User: How does a helical minibinder grip a surface where greasy side chains lie among acids and bases? That is the problem posed by this site on a bacterial DUF86 domain-containing protein.

Target: MQRKTAKYLEDIREAAAAIREFVSGRSLADYRCDAMMRSAVERKFEIIGEAVRRIAAHDPETAARIGDQGRIISFRNVLIHGYDLIDDDEVWRVIHDHLPQLESDIGELLSGK

Starting binder: SREREQSEAAKEYLVDYFERRFDKLLASDEPAAEKERKVERYYRRFTRLIYRLITDEETRREALERLAELRERYLAAIRRRAR

The two are predicted to dock like this:
């Protein structure tokens, strides 16, 4: 695994952990009503998506072990290029439906397995 | 190719996302006329998103075709429920 790849994987893990901390104990209704929380979560997903995109570009063998890479990159692109089209419910769905598998994949990659 | 692979992933994510948005709209308590107006607004906005995010021309045409099918299906569903 390249040194740059390990750094990007660490950035993903840190950003994912921050998202979990931000939304800990919160509901979808809370998320809809808290603009500061939404902005923080969206920024962390932008970091995650950029890091995944960088890995996919220069270390495709490692990127292949991130099962949801295409979905995560596509979601990040919606956040960046379609900000008035992003649905808060979609961000919430990604947190709960896709973030856990991403965290698992990143953990395996960082452990050297 | 990598560009084609990324475009295909974007298409599949976007089409699923559009369907979720249309499902939520159909299930809402809004009047049928407002739902139809929103379907047309979403259609225009989602079309722009496809052009921005899908670079492979064949994949883009496929995404636009699937979006058009979603639009027709959800307009029909809204009209059926209003009867």
């Amino acid at each position: 695994m390249q040194r740059k790849t390990a750094k990007y994987l660490e950035d993903i893990r840190e950003a994912a952990a921050a998202i979990r901390e931000f939304v800990s104990g919160r509901s979808l209704a809370d998320y809809r009503c808290d603009a500061m929380m939404r902005s923080a979560v969206e920024r962390k997903f932008e970091i995650i998506g950029e890091a995944v995109r960088r890995i996919a570009a220069h270390d495709p063998e490692t990127a292949a072990r991130i099962g949801d890479q295409g979905r995560i990159i596509s979601f990040r692109n919606v956040l960046i290029h379609g900000y008035d089209l992003i649905d808060d419910d979609e961000v919430w769905r990604v947190i709960h439906d896709h973030l856990p598998q991403l965290e698992s994949d990143i953990g395996e990659l960082l452990s050297g397995k | 190719s990598r560009e084609r692979e990324q475009s295909e992933a974007a298409k599949e994510y976007l089409v699923d996302y559009f369907e979720r948005r249309f499902d939520k709209l159909l299930a809402s308590d809004e009047p049928a006329a407002e739902k139809e107006r929103k379907v047309e607004r979403y259609y225009r906005r989602f079309t722009r998103l496809i052009y921005r995010l899908i670079t492979d021309e064949e994949t883009r045409r496929e995404a636009l075709e699937r979006l058009a099918e979603l639009r027709e299906r959800y307009l029909a569903a809204i009209r059926r429920r209003a009867r």

Model: It has to cover nonpolar patches, such as the target's V78 and L85, while finding partners for polar groups, such as D87 and E90. The binder approaches with its first two helices. All structures and binding effects here are computed, not measured.

User: Should Y42W with R61E be considered a gain-of-binding variant?

Model: No, predicted binding is neutral. Position 42 lies in the binder's second helix and 61 in its third. Neither touches the target steadily before or after, which probably explains why a larger ring and a reversed charge matter so little. The starting design remains the running best.

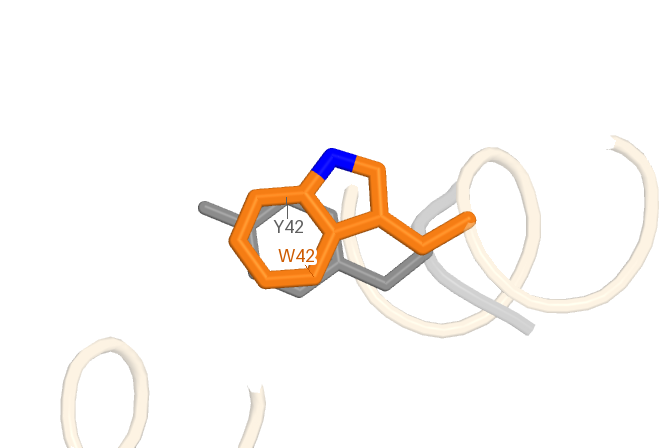
Y42W, with the old side chain gray and the new one orange; target residues, blue in these close-ups, are too distant to appear here. Dashes in these pictures mark polar contacts in a single prediction; the discussion ignores those that don't recur across predictions.

User: After A9G, Y13F and V15T, all in the first helix, does the binder bind more or less avidly?

Model: Far less avidly, the predictions suggest, and no reliable bound arrangement emerges. Originally A9 rests against the target's G70, Y13 lies on S74 and F75 and hydrogen-bonds to E90, and V15 has no steady contact. Phenylalanine lacks the bonding hydroxyl and glycine tends to loosen helices, but these effects cannot be separated.

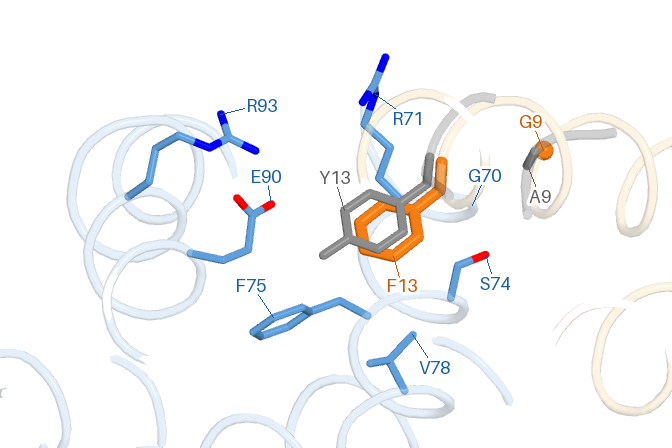
Y13F and A9G, with target residues including G70, S74, F75 and E90.

User: Does the R21L variant bind more tightly than the running best?

Model: Yes, it is predicted to bind more tightly. In the first helix, R21 forms a salt bridge with the target's D87 and a hydrogen bond to the L85 backbone, whereas leucine only grazes both. Meanwhile the binder's Y42 gains contact with L85, and L49 with H81 and G82, although L53 leaves H81. Shedding a long charged chain may let the second helix settle better. R21L carries forward.

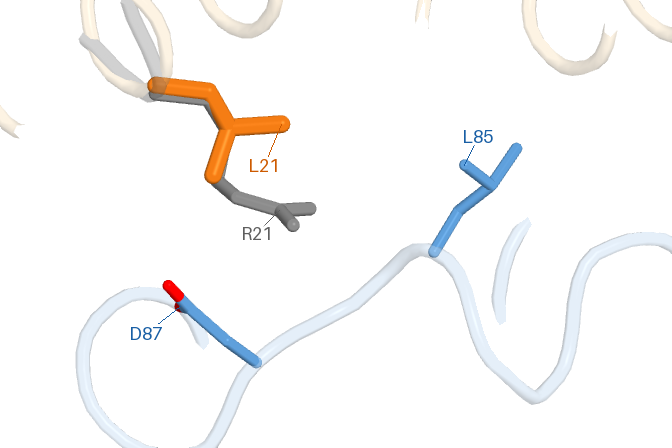
R21L with the target's L85 and D87.

User: Does the Y13K variant still hold onto the target as well as before?

Model: No, its predicted hold is far poorer, with no dependable placement on the target. Tyrosine covers the target's S74, F75 and V78 while hydrogen-bonding to E90. Lysine could in principle pair with that acid, but probably cannot replace the broad ring.

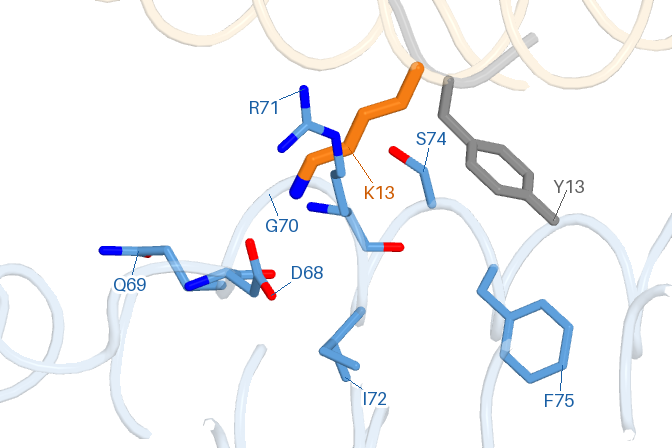
Y13K laid onto the earlier design's pose, with target residues including R71, S74 and F75.

User: How do A10V, Y42S and F46V affect recognition of the target?

Model: Predicted recognition suffers. In the first helix, V10 adds packing and a backbone hydrogen bond with the target's S74, which alanine only brushes. In the second, S42 gives up tyrosine's contact with L85, V46 keeps phenylalanine's, and the binder's R45 loses its own. Thinner coverage of L85 could outweigh the first helix's new contacts, though crowding at position 10 is also possible.

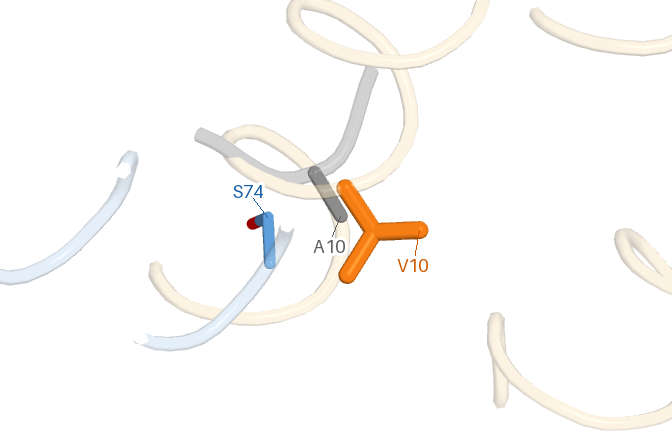
A10V with the target's S74.

User: Would R52L with L53N, in the second helix, count as a gain-of-binding variant?

Model: No, it loses a great deal of predicted binding. L52 still touches the target's H81 but lacks arginine's hydrogen bond. N53 stays against N77 and adds a hydrogen bond. That may be poor compensation for losing leucine's nonpolar surface and helix-forming tendency, but either swap could be responsible.

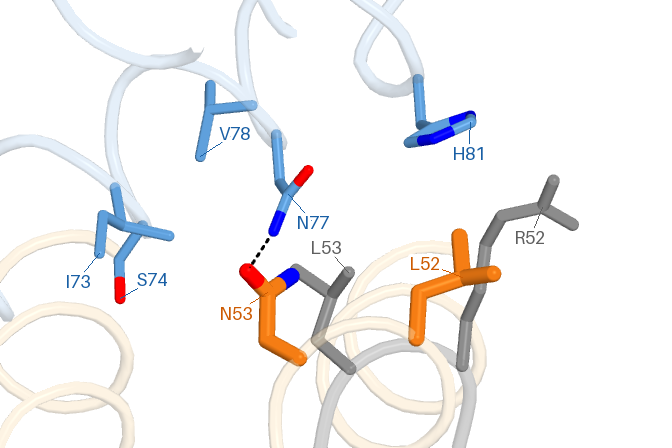
R52L and L53N, with target residues including N77, V78 and H81.

User: After A10H alone, is binding more or less avid?

Model: Less avid, according to the predictions. Histidine reaches the target's I73 and hydrogen-bonds to S74, where alanine hardly makes contact. Those additions don't explain the loss; perhaps the ring is too bulky, or too costly to strip of water.

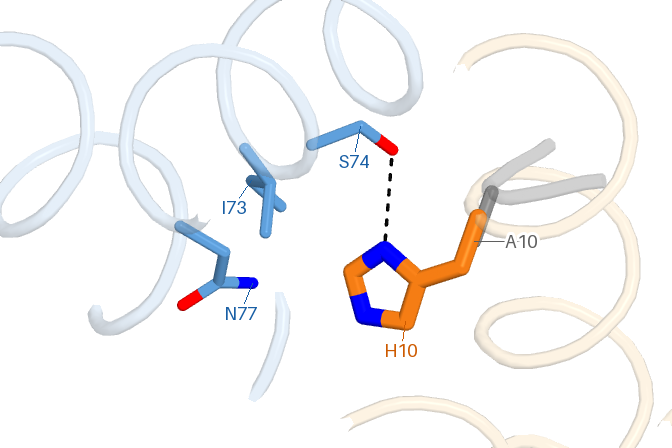
A10H with the target's I73, S74 and N77.

User: Do R2V and Y17T, both in the first helix, give tighter binding than the running best?

Model: No, predicted binding is much weaker. V2 loses arginine's hydrogen bond to the target's A57 backbone. Y17 lies against L85, I86 and E90 and hydrogen-bonds to the backbone of L85 and D87, while threonine merely skims L85 and E90. Losing the tyrosine's reach is the likelier cause, though it is not isolated.

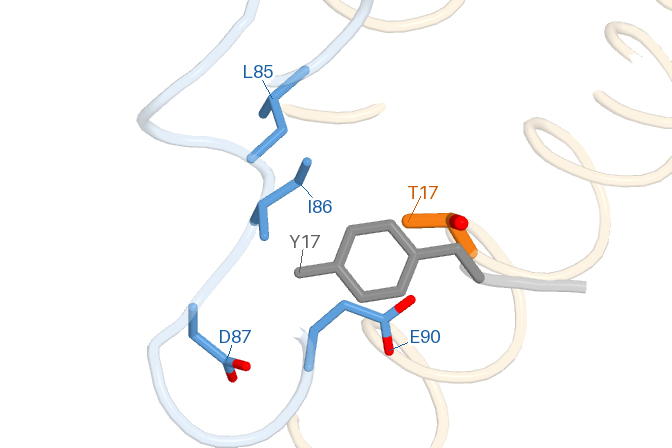
Y17T with the target's L85, I86, D87 and E90.

User: With R2M, R20K and R52Q, does the binder hold on as well as before?

Model: No, it is expected to hold on far less well. M2 trades the bond to the target's A57 for a faint touch on P60, and Q52 nearly loses H81. In the first helix, K20 keeps the salt bridge to E90 but loses arginine's packing against R93, while the binder's Y13 stops bonding to E90. New contacts elsewhere, including binder R41 with target D84, apparently cannot offset these combined losses.

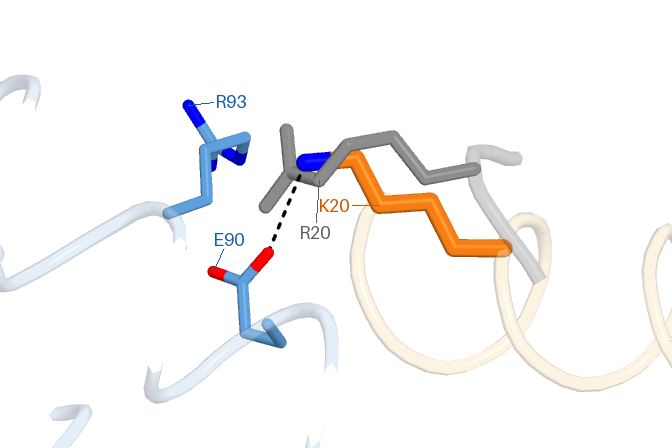
R20K with the target's E90 and R93.

User: What does Y42W by itself do to recognition?

Model: Recognition suffers in the prediction. Unlike in the starting design, Y42 now touches the target's L85, so its identity may matter more. Tryptophan keeps that contact, however, and the binder's Y17 and R41 gain others, so the contacts leave the decline unexplained.

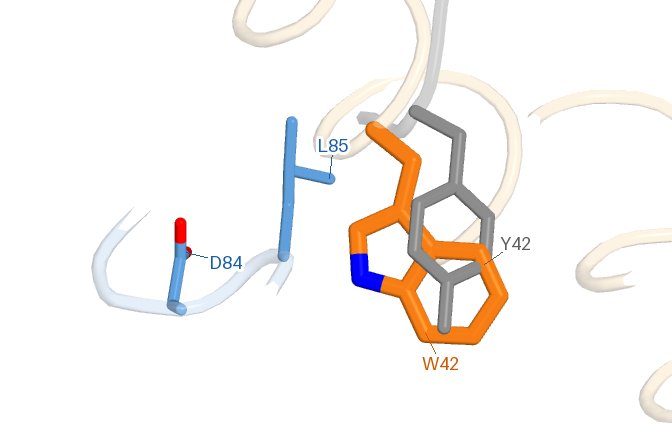
Y42W with the target's D84 and L85.

User: Should R2N with R45G be considered a gain-of-binding variant?

Model: Yes, it gains predicted binding. N2 drops the bond to the target's A57. In the second helix, G45 gives up a salt bridge with D84 and most contact with L85, but the binder's R48 takes over the pairing with D84. That arginine may be better placed, though neither swap can be credited alone. Both join the running best.

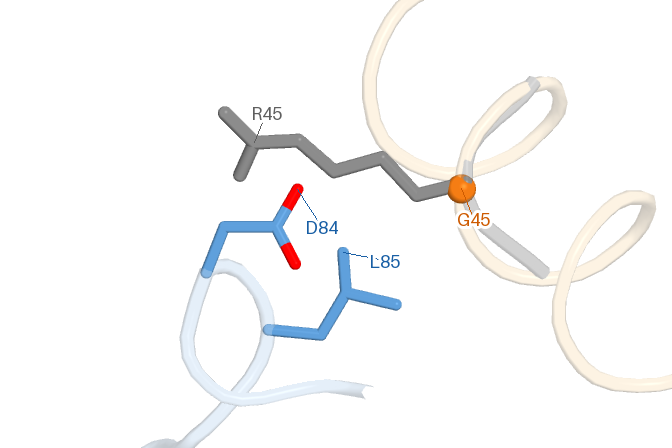
R45G with the target's D84 and L85.

User: After R20H, does the binder bind more or less avidly?

Model: Much less avidly, the modelling suggests. Arginine forms a salt bridge with the target's E90 and lies against R93 despite their like charges. Histidine, shorter and mostly neutral, loses both and hydrogen-bonds to D87 instead. This position seems to need reach and positive charge.

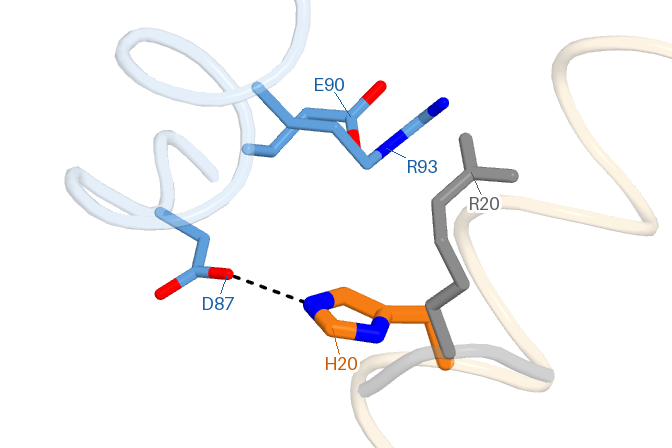
R20H with the target's D87, E90 and R93.

User: Does the variant with Y13L, L14Y and Y42W bind more tightly than the running best?

Model: No, computed binding is far weaker. L13 still meets the target's R71, S74 and F75 but loses V78 and the hydrogen bond to E90. Next to it, Y14 rests on S74 and V78, where leucine only grazes V78. W42 retains little contact with L85. The losses at 13 and 42 could mask any benefit at 14.

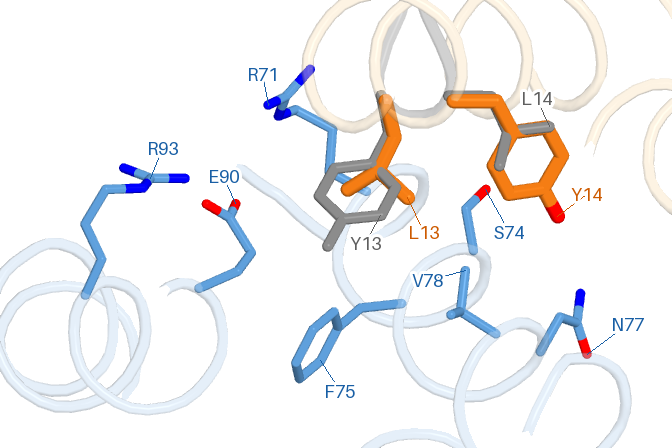
Y13L and L14Y, with target residues including S74, F75, V78 and E90.

User: Do A10T, Y17R and L21R leave the binder holding on as well as before?

Model: No, the predicted grip is much poorer. T10 hydrogen-bonds to the target's S74, and the restored R21 to the L85 backbone. R17 exchanges tyrosine's backbone bonds with L85 and D87 for a salt bridge to E90, close to the positive R93. The binder's Y13 and R20 both lose their bonds to E90, so the newcomer may be displacing more useful partners.

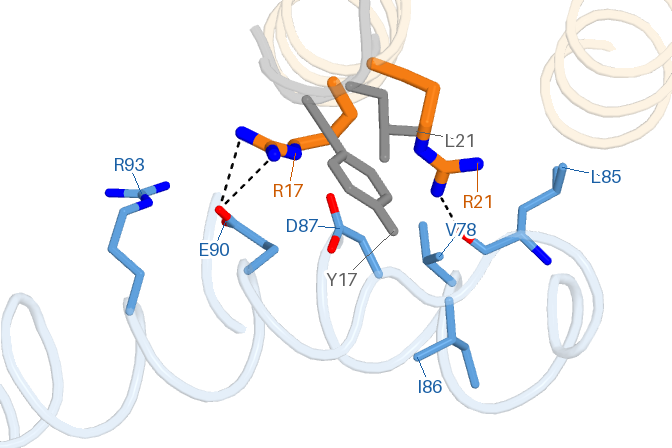
Y17R and L21R, with target residues including L85, D87, E90 and R93.

User: How is recognition affected by Q6L, L14Y and L53F?

Model: Predicted recognition improves. In the first helix, L6 meets the target's Q69, where glutamine has no steady contact. Y14 turns a faint touch into packing against S74 and V78, with hydrogen bonds to N77 and the S74 backbone. F53 keeps leucine's contact with N77 and adds H81. All three broaden the interface, so the credit cannot be divided, and all carry forward.

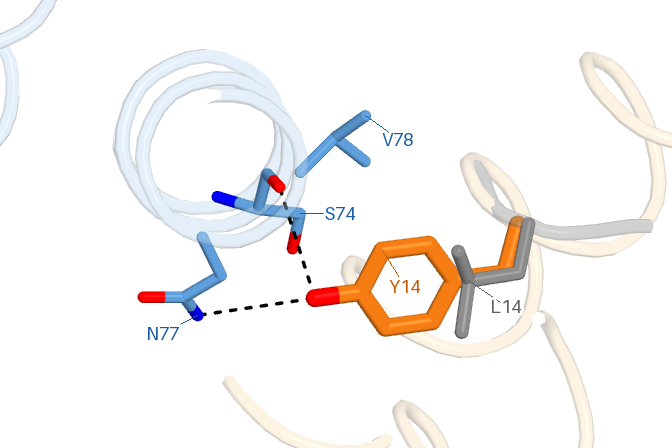
L14Y with the target's S74, N77 and V78.

User: Is Y13L with Y14H a gain-of-binding variant?

Model: No, it loses predicted binding by a wide margin. L13 stays against the target's S74 and F75 and touches R71, but cannot hydrogen-bond to E90. H14 only skims S74 and V78, losing both of tyrosine's hydrogen bonds. Each replacement seems too short to combine packing with polar bonding.

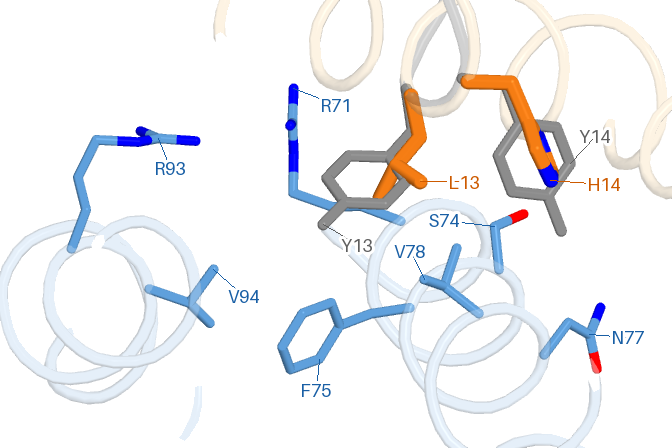
Y13L and Y14H, with target residues including S74, F75, N77, V78 and R93.

User: After R52K, is binding more or less avid?

Model: Apparently neither; predicted binding looks unchanged. In the running best, R52 lies against the target's H81 without a hydrogen bond, and lysine's similarly long chain does the same. The swap is not kept.

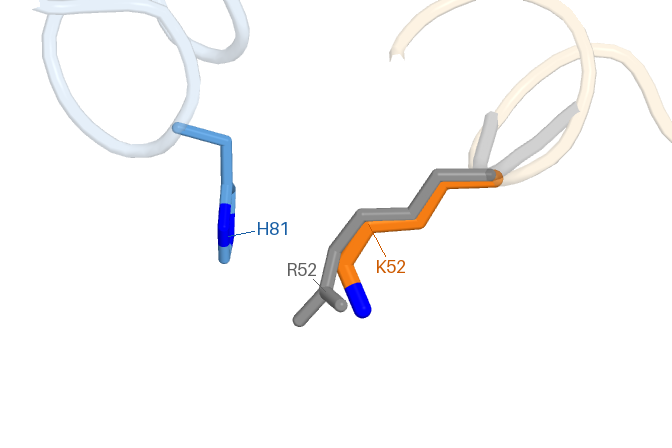
R52K with the target's H81.

User: Which design comes out best, and what does this target want from a binder?

Model: The design carrying R2N, Q6L, L14Y, R21L, R45G and L53F is predicted to bind far better than the start, with a confidently modelled interface.

Final binder: SNERELSEAAKEYYVDYFERLFDKLLASDEPAAEKERKVERYYRGFTRLIYRFITDEETRREALERLAELRERYLAAIRRRAR

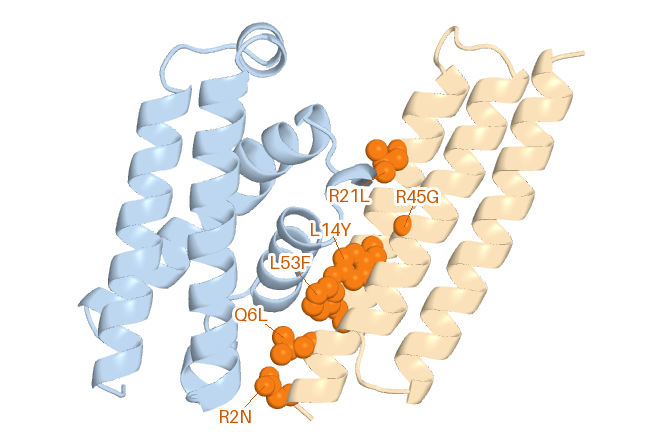
The final complex, with the target pale blue, the binder pale orange and side chains that differ from the start as orange spheres.

The predictions favor tyrosines at binder positions 13, 14 and 17. Their rings cover the target around S74, F75 and V78, while they hydrogen-bond to E90, N77 and the backbone at S74, L85 and D87. Every design replacing one of them fares much worse, though only Y13K is tested alone.

Around that core, the favored design pairs binder R20 with target E90, K24 with D87 and D89, R48 with D84, and E12 with R71. Binder F46 and L49 cover L85, F53 meets N77 and H81, and L6 reaches Q69. Leucine is preferred to arginine at 21, and either arginine or lysine serves at 52.

The predictions argue against enlarging A10, putting histidine at 20, or using tryptophan at 42 once that position meets L85. They also caution against adding a hydrogen bond or salt bridge at the expense of existing packing and partnerships.